# A nanobody against a Nocardioides response regulator

The starting design was a nanobody (VHH) modelled against a largely helical face of its target, a response regulator from Nocardioides, possibly a single domain of that protein.

Target sequence: MVNTLVVDDDVDVLEFVAALLGRAGHEVTTSVNGLEAFDLLLAEDFDLCVLDHELPGLTGLEIAGAFRESGKTTRFVLVSGLTRLKLEGAEPIHEFVRKPFDPDQFLKIVKELLAT

Starting design: QVQLQESGGGLVQAGGSLRLSCAASGNISDVDFMGWYRQAPGKEREFVAGIVRGDYILYADSVKGRFTISRDNAKNTVYLQMNSLKPEDTAVYYCAVVKRGERGRRRAYFYWGQGTQVTVSS

Modelled complex:
């Protein structure tokens, strides 16, 4: 069972990604803002966190960066409508996926990431 | 097994400053997070600022540029310098420490101080 957090302030994207990963066998928790997501990541161990780039409260990069040296094994995937981001402290982000994305390709990326 | 003591709250005029302190004692090894939350009347407790393991500092958007968190490791104390205070900053401010859960448990444990009142008058 893969325990997954999906964070996106766009409810349509959030529901789409949550359904996609749920069908793939993930146990999915959702959040619409960075503050709630930060609290969830502090409180629980997730195997995967799928983050929007721009979130109310805290940005996706700030959240991923906070856990870089925490000893947690959570993998972070950033999802963004922007072309290739220039990431300061990019080590916390394990994969980047541009919106809009192909669902099959997204699932392949996630599966390969979690196999490492 | 962690005790937290906040100090530094009080009444201040809008535009003013306060400095909060939180001293930690007890079993403070393996701390993943130390920082500040606040709770205004009738609202849920919300994150303000914190230091995550590895010296990563975070601020909620509502306080960026106005609040500064710092730490004195020798005293196991974190500070919150609050400048340019606004009436909406009025709340009880709680120090929090998060430790990783014991082996076999997935949840971390939050330790909370008793809180210190900050009141900002217009």
């Amino acid at each position: 069972m893969v325990n997954t957090l999906v964070v996106d302030d766009d409810v349509d994207v959030l529901e789409f990604v949550a359904a996609l990963l749920g069908r793939a066998g993930h146990e999915v928790t959702t959040s619409v803002n960075g503050l709630e997501a930060f609290d969830l990541l502090l409180a629980e161990d997730f195997d995967l966190c799928v983050l929007d780039h721009e979130l109310p409260g805290l940005t996706g990069l700030e959240i991923a960066g906070a856990f870089r040296e925490s000893g947690k094994t959570t993998r972070f995937v950033l999802v963004s409508g922007l072309t290739r981001l220039k990431l300061e402290g990019a080590e916390p982000i394990h994969e980047f996926v541009r919106k809009p994305f192909d669902p099959d390709q997204f699932l392949k990326i996630v599966k390969e990431l979690l196999a490492t | 097994q962690v005790q937290l003591q906040e100090s530094g709250g009080g009444l201040v005029q809008a535009g003013g400053s306060l400095r909060l302190s939180c001293a930690a004692s007890g079993n403070i090894s393996d701390v993943d997070f130390m920082g500040w939350y606040r709770q205004a009347p009738g609202k849920e407790r919300e994150f303000v600022a914190g230091i995550v393991r590895g010296d990563y500092i975070l601020y909620a958007d509502s306080v960026k540029g106005r609040f500064t968190i710092s730490r004195d490791n020798a005293k196991n104390t974190v500070y919150l310098q609050m400048n340019s205070l606004k009436p909406e900053d009025t709340a009880v401010y709680y120090c929090a420490v998060v430790k990783r859960g014991e082996r076999g448990r997935r949840r971390a444990y939050f330790y909370w101080g008793q809180g210190t009142q900050v009141t900002v008058s217009s």

Numbering is sequential along each chain and follows no antibody scheme. All structures and binding outcomes here were computed, and none was measured.

The binder's Phe33 (CDR1), Phe47 (framework), Val52 and Leu58 (both CDR2) gathered around target Phe38. In the framework, Tyr37 hydrogen-bonded to target Asp39, Asp61 made a backbone hydrogen bond with target Gly57, and Lys64 formed a salt bridge with target Glu62. CDR3 ran alongside target Ala43 to Asp45, where a helix gives way to a loop.

## Trial 1: Arg106 and Phe110

The binder received lysine in place of Arg106 and valine in place of Phe110. Arg106 had shared a backbone hydrogen bond with target Asp45, and Phe110 had rested against target Ala43. As a result of the pair, predicted affinity decreased, and the starting design remained the working design. The variant could not be placed reliably, and neither substitution could be singled out.

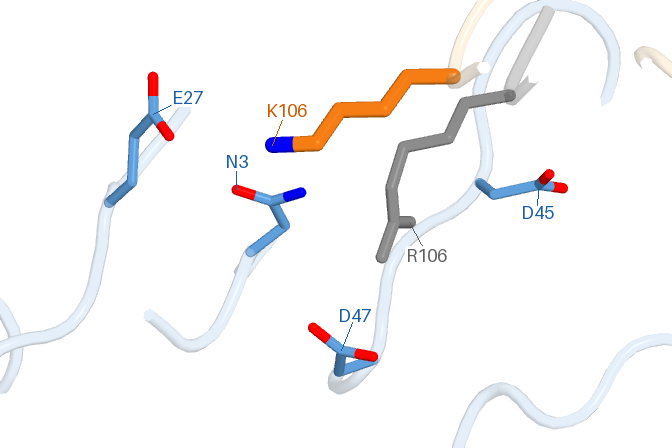
Lysine in place of Arg106 near target Asn3, Asp45 and Asp47, with the old side chain gray, the new one orange and target residues blue. These views use one predicted model apiece and draw its polar contacts as dashes; the discussion ignores those that don't recur across predictions.

## Trial 2: Phe110

Glycine in place of Phe110 removed the ring that lay against target Ala43. As long as it was included, the binder was expected to underperform the working design, so it was dropped. No dependable pose emerged, but glycine probably gave up packing and loosened CDR3.

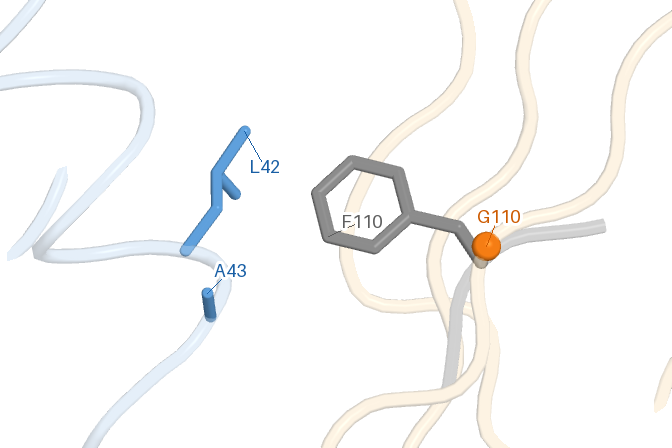
Glycine in place of Phe110, beside target Leu42 and Ala43.

## Trial 3: Tyr56

This trial put serine in place of Tyr56, a CDR2 residue lying over target Gly65 and Ala66. Modelled in complex with the target, the variant was seemingly a stronger binder, and it became the working design. Serine still touched Ala66 and added a hydrogen bond to the backbone of Gly65. Glycine leaves a helix's backbone exposed, which may suit a small polar partner better than a bulky ring.

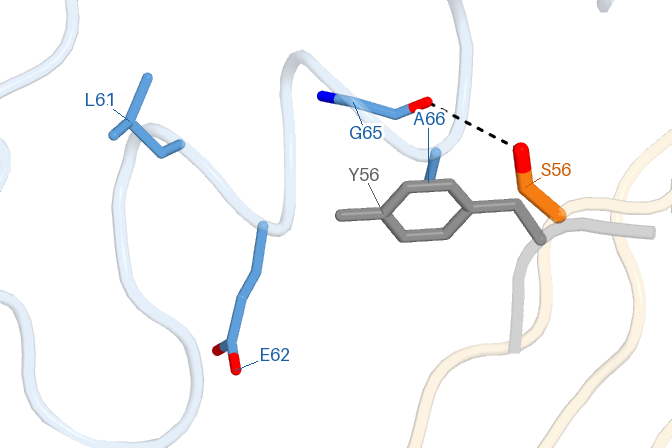
Serine in place of Tyr56, beside target Glu62, Gly65 and Ala66.

## Trial 4: Ala108

Isoleucine went in place of Ala108, which touched target Ala43 and shared a backbone hydrogen bond with it. The change hurt predicted binding badly and was discarded. The variant's position on the target was uncertain. Where two backbones approach so closely, there was probably room for a methyl group but not a branched side chain.

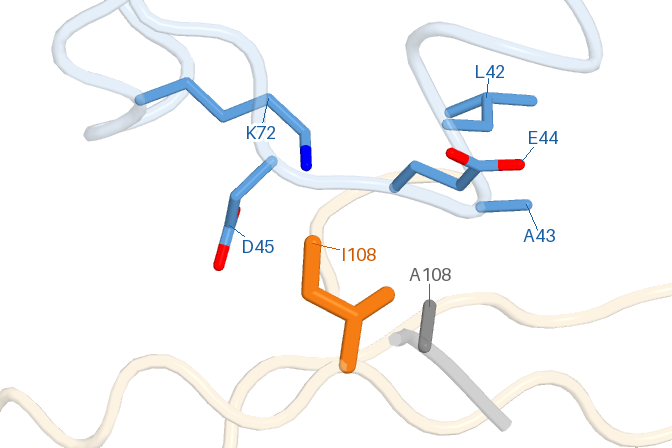
Isoleucine in place of Ala108, near target Leu42, Ala43, Glu44 and Asp45.

## Trial 5: Ser56 and Arg106

Leucine in place of Ser56 came with asparagine in place of Arg106. The serine had bonded to target Gly65 and touched Ala66, while the arginine had touched target Asn3 and paired backbones with Asp45. With both substitutions, the model suggested, the binder might well hold the target far less avidly, and neither was kept. No trustworthy pose resulted. Leucine removed a hydroxyl and added bulk, but this trial could not separate its effect from asparagine's.

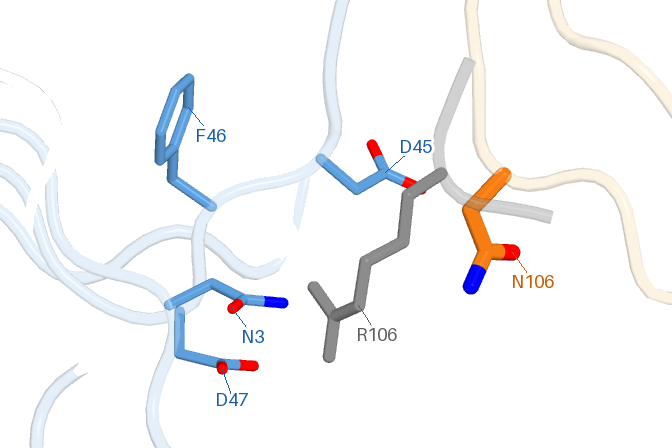
Asparagine in place of Arg106, laid onto the earlier design's pose near target Asn3, Asp45 and Asp47.

## Trial 6: Leu58

Valine went in place of the binder's Leu58, which contacted target Phe38, Leu58, Glu62 and Ala66. As a result, predicted affinity increased, and valine joined Ser56 in the working design. It kept the hydrophobic partners but no longer reached Glu62. The shorter side chain may have fitted the nonpolar patch without crowding a carboxylate that prefers water or a positive partner.

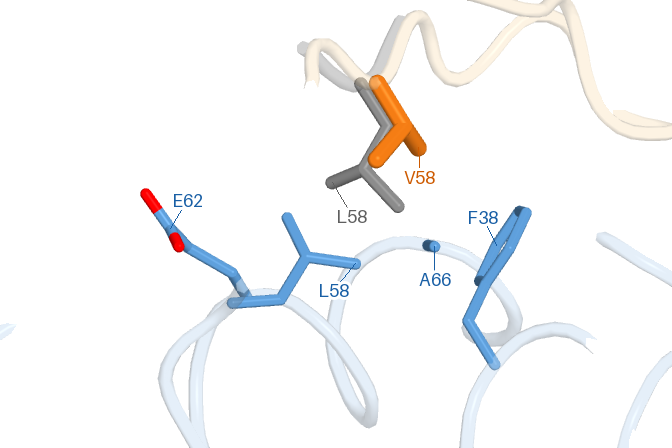
Valine in place of binder Leu58, among target Phe38, Leu58, Glu62 and Ala66.

## Trial 7: Val52

The substitution was aspartate in place of Val52, which nestled among target Phe38, Ala66 and Phe67. As long as it carried aspartate, the binder was predicted to fall far short of the working design, so valine stayed. The model settled on no reliable arrangement. Burying a charge among nonpolar side chains, with nothing to replace its water, was the likely cost.

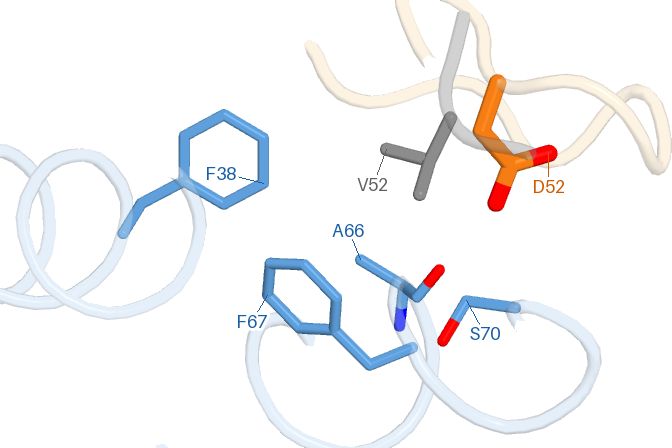
Aspartate in place of Val52, laid onto the earlier design's pose among target Phe38, Ala66 and Phe67.

## Trial 8: Ser56

Threonine was tried in place of Ser56, which in the working design hydrogen-bonded to the backbones of target Gly65 and Ala66. The modelled variant was seemingly no different as a binder, and serine was retained. Threonine touched Ala66 without either hydrogen bond, suggesting that compactness mattered more here than those bonds.

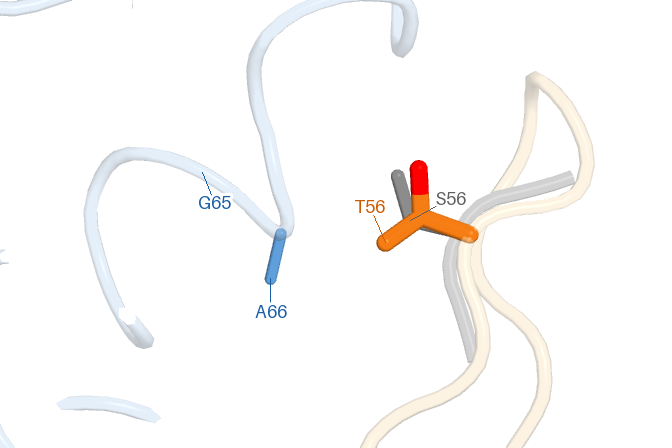
Threonine in place of Ser56, beside target Gly65 and Ala66.

## Trial 9: Arg53

Glutamine in place of Arg53 neutralized a CDR2 residue that leaned on target Ser70. The change hurt predicted binding and was not adopted. Glutamine still met Ser70, although binder Asp61 lost its packing against target Gly57. The local contacts did not explain the decline; positive charge may have been useful near this acidic surface.

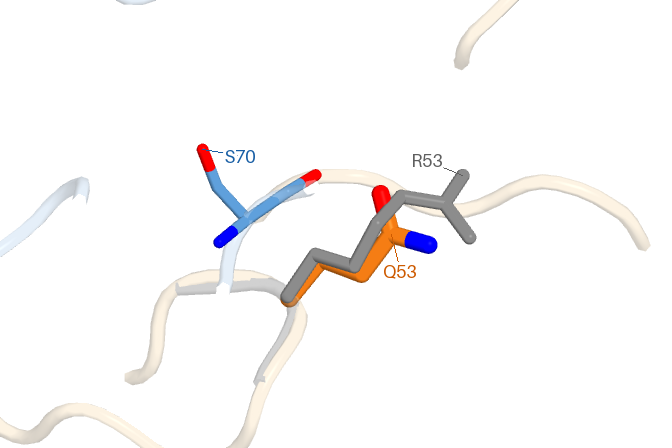
Glutamine in place of Arg53, beside target Ser70.

## Trial 10: Arg53 and Tyr59

This trial combined lysine in place of Arg53, which touched target Ser70, with histidine in place of Tyr59, which only grazed target Leu58. With the pair, the binder was predicted to bind more avidly, and both entered the working design.

The new residues made the same contacts as the old, but CDR3 sat differently. Binder Val98 gained contact with target Leu42, binder Phe110 moved from target Ala43 to Leu42, and binder Arg100 came near the like charge of target Lys72. Better coverage of Leu42 may explain the gain, which could not be credited to either substitution alone.

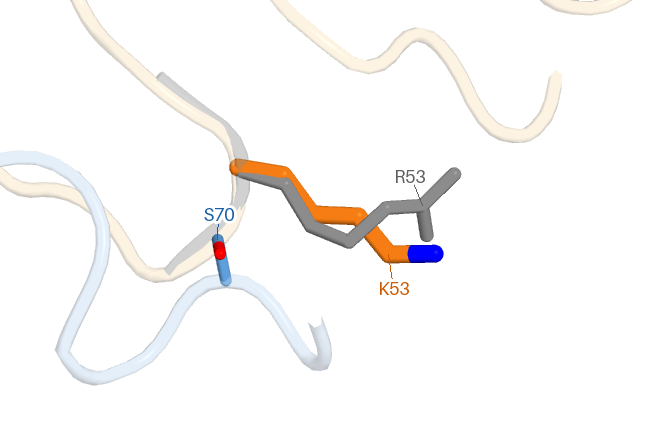
Lysine in place of Arg53, beside target Ser70.

## Trial 11: Phe33

Alanine went in place of Phe33, whose ring lay against target Phe38 and Leu42. As a result, computed affinity fell sharply, and phenylalanine stayed. No convincing complex emerged. A methyl group presumably could not fill the space against these hydrophobic residues.

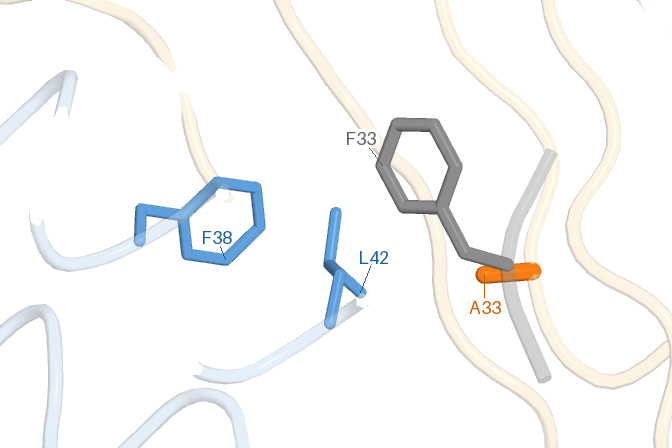
Alanine in place of Phe33, laid onto the earlier design's pose beside target Phe38 and Leu42.

## Trial 12: Arg106

Glutamine was tried in place of Arg106, whose backbone bonded to that of target Asp45. As long as glutamine was included, the binder was expected to track the working design closely, and it was not carried forward. It had no steady target contact, while binder Phe110 regained target Ala43. Neither the arginine's charge nor its backbone bond appeared essential.

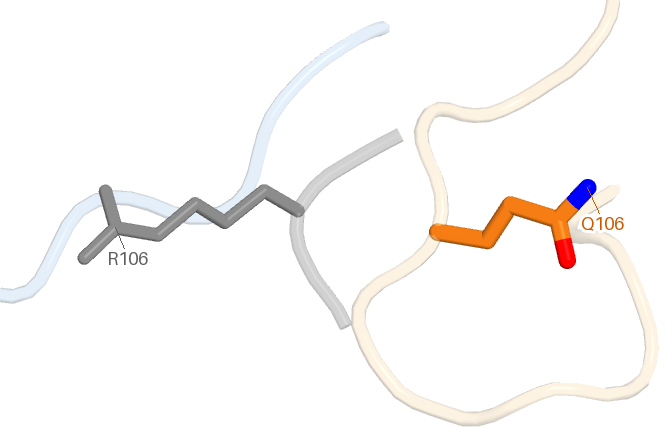
Glutamine in place of Arg106, with the old binder laid onto the new pose and no target residue close enough to draw.

## Trial 13: Arg107

Glycine in place of Arg107 removed a side chain that lay along target Glu44 and formed a salt bridge with it. Modelled with the target, the variant seemed to bind about as well, and arginine stayed. Glycine merely brushed target Ala43, which binder Phe110 again reached. The salt bridge may have been worth little, as is common where water competes for the charges.

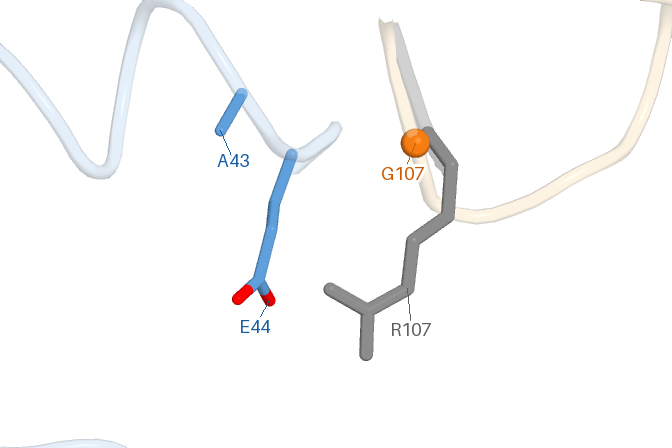
Glycine in place of Arg107, beside target Ala43 and Glu44.

## Trial 14: Arg105 and Arg107

Asparagine in place of Arg105 accompanied tyrosine in place of Arg107. The former arginine had scarcely reached target Asp45, and the latter had paired with target Glu44. The double change severely hurt predicted binding and was rejected.

Asparagine still skimmed Asp45, and tyrosine lay against Glu44 without a salt bridge. Farther away, binder Asp61 lost its hydrogen bond and packing with target Gly57, and binder Val98 left target Leu42. Since glycine had been tolerated at 107, the missing bridge alone was an unlikely cause. Losing two positive charges or adding a ring may have shifted the binder.

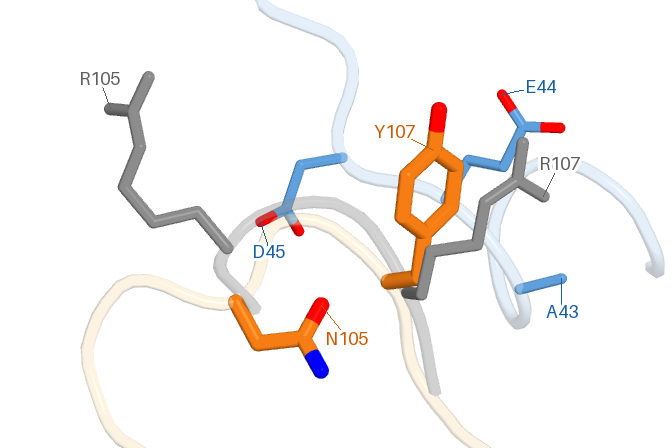
Tyrosine in place of Arg107 and asparagine in place of Arg105, near target Ala43, Glu44 and Asp45.

## Trial 15: Phe33 and Gly54

The binder received glycine in place of Phe33, the partner of target Phe38 and Leu42, and phenylalanine in place of Gly54, which lightly touched target Glu69. With these, the model indicated, it might well bind far less avidly, and both were dropped. Its pose was unresolved. Given trial 11, losing the ring at 33 could have sufficed, leaving the effect at 54 unknown.

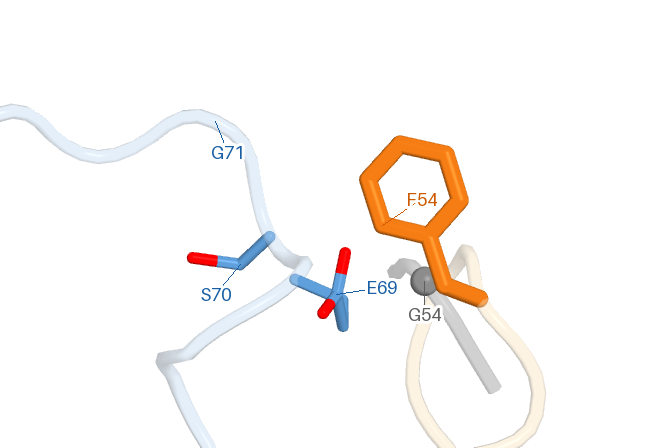
Phenylalanine in place of Gly54, laid onto the earlier design's pose near target Glu69, Ser70 and Gly71.

## Trial 16: Arg100

Lysine went in place of Arg100, which formed a salt bridge with target Asp45 while sitting near target Lys72. Predicted affinity held, and the working design was unchanged. Lysine reproduced both the bridge and the like-charge approach, so either positive side chain apparently served.

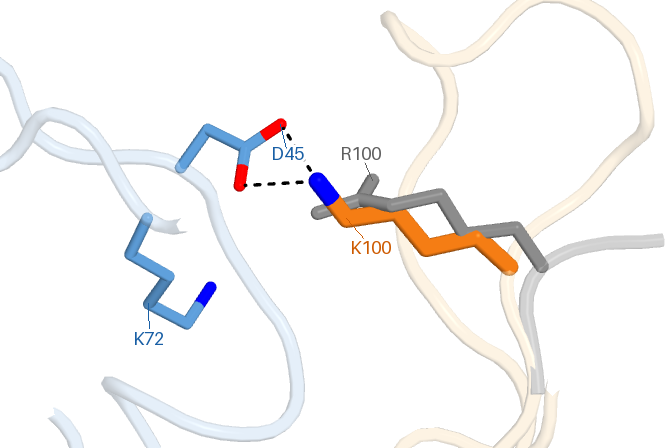
Lysine in place of Arg100, near target Asp45 and Lys72.

## Trial 17: Phe110

Tyrosine in place of Phe110 added a hydroxyl to the ring resting on target Leu42. As long as it was present, the binder was predicted to keep pace with the working design, which retained phenylalanine. Tyrosine traded the Leu42 contact for hydrogen bonds to the side chain and backbone of target Asp39, while binder Ser56 lost its bond to target Gly65. Gains and losses plausibly cancelled.

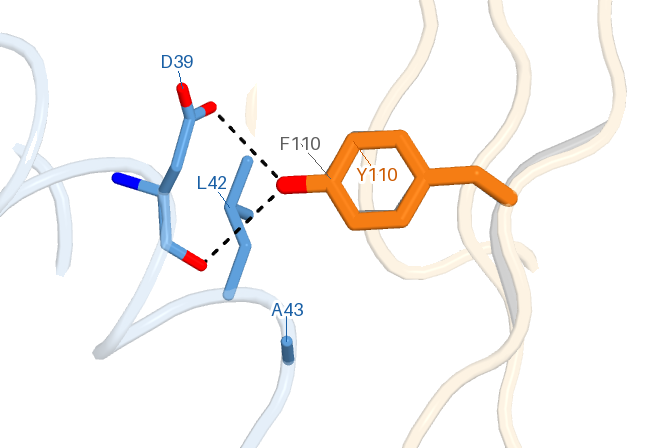
Tyrosine in place of Phe110, near target Asp39, Leu42 and Ala43.

## Trial 18: Ser56

Leucine in place of Ser56 was now tried alone, replacing the residue that bonded to target Gly65 and touched Ala66. The modelled variant was seemingly a much weaker binder and was set aside. Leucine spread over target Ala66, Arg68 and Glu69, and binder Val98 lost target Leu42. Binder Arg106 gained a hydrogen bond to target Asp45 and a salt bridge with Asp47, and binder Phe110 regained target Ala43.

The added contacts evidently did not compensate, perhaps because branched nonpolar bulk against a partly charged surface displaced the binder. Leucine alone could therefore have accounted for trial 5.

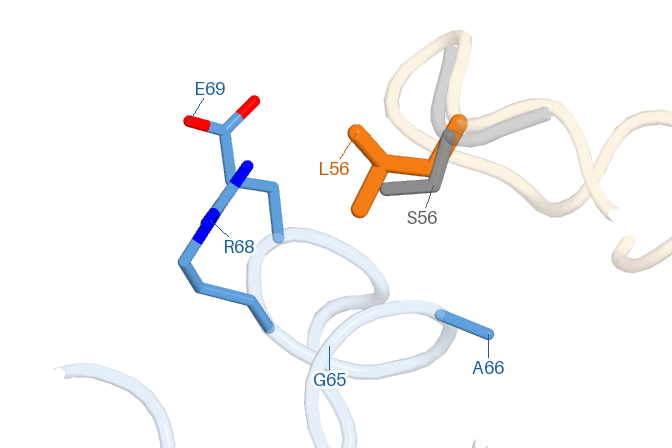
Leucine in place of Ser56, beside target Gly65, Ala66, Arg68 and Glu69.

## Trial 19: Phe33

Isoleucine went in place of Phe33, against target Phe38 and Leu42. With it, the binder was expected to bind far less avidly, so phenylalanine remained. Isoleucine touched the same partners, but binder Ser56 lost its bond to target Gly65 and binder Phe110 left Leu42. Hydrophobicity alone seemed insufficient; the broad, flat ring may have supported the surrounding fit.

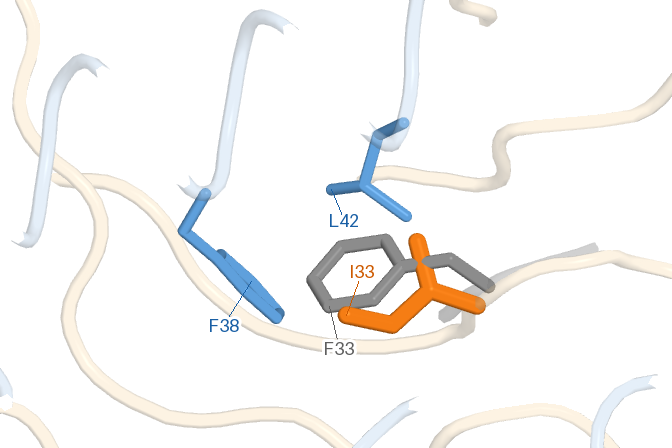
Isoleucine in place of Phe33, beside target Phe38 and Leu42.

## The final design

The best design came from trial 10. It carried lysine in place of Arg53, serine in place of Tyr56, valine in place of Leu58 and histidine in place of Tyr59, all in CDR2. It was predicted to bind far better than the starting design, and its interface was modelled with confidence.

Final design: QVQLQESGGGLVQAGGSLRLSCAASGNISDVDFMGWYRQAPGKEREFVAGIVKGDSIVHADSVKGRFTISRDNAKNTVYLQMNSLKPEDTAVYYCAVVKRGERGRRRAYFYWGQGTQVTVSS

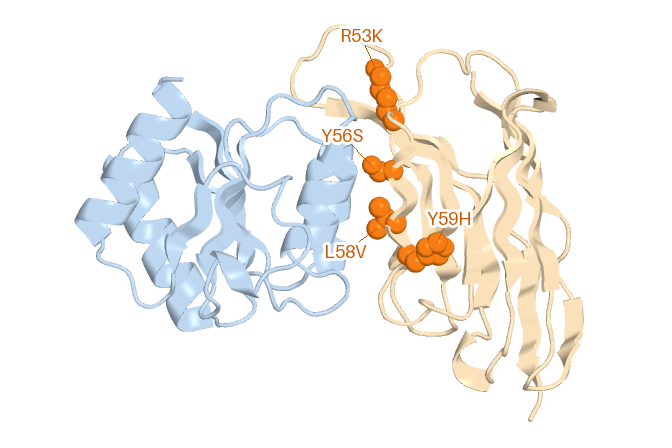
The whole final complex, with the target pale blue, the binder pale orange and the side chains that differ from the start as orange spheres.

## What this target wants from a binder

The predictions favored a closely fitted hydrophobic center over target Phe38, Leu42 and Ala66, built from phenylalanine at binder position 33 and valines at 52 and 58. Around it they favored a small polar residue at 56, alanine at 108, an aromatic ring at 110 and probably a positive charge at 53. Histidine at 59 was supported only alongside Lys53. The binder's framework residues Tyr37, Phe47, Asp61 and Lys64 also contacted the target in the final design but were never varied.

The CDR3 arginines at 100, 106 and 107 each tolerated a single replacement, although changing 105 and 107 together was costly. The predictions argued against removing the ring at 33 or 110, burying a charge at 52, and placing large branched side chains at 56 or 108, where the binder ran close to the target's backbone.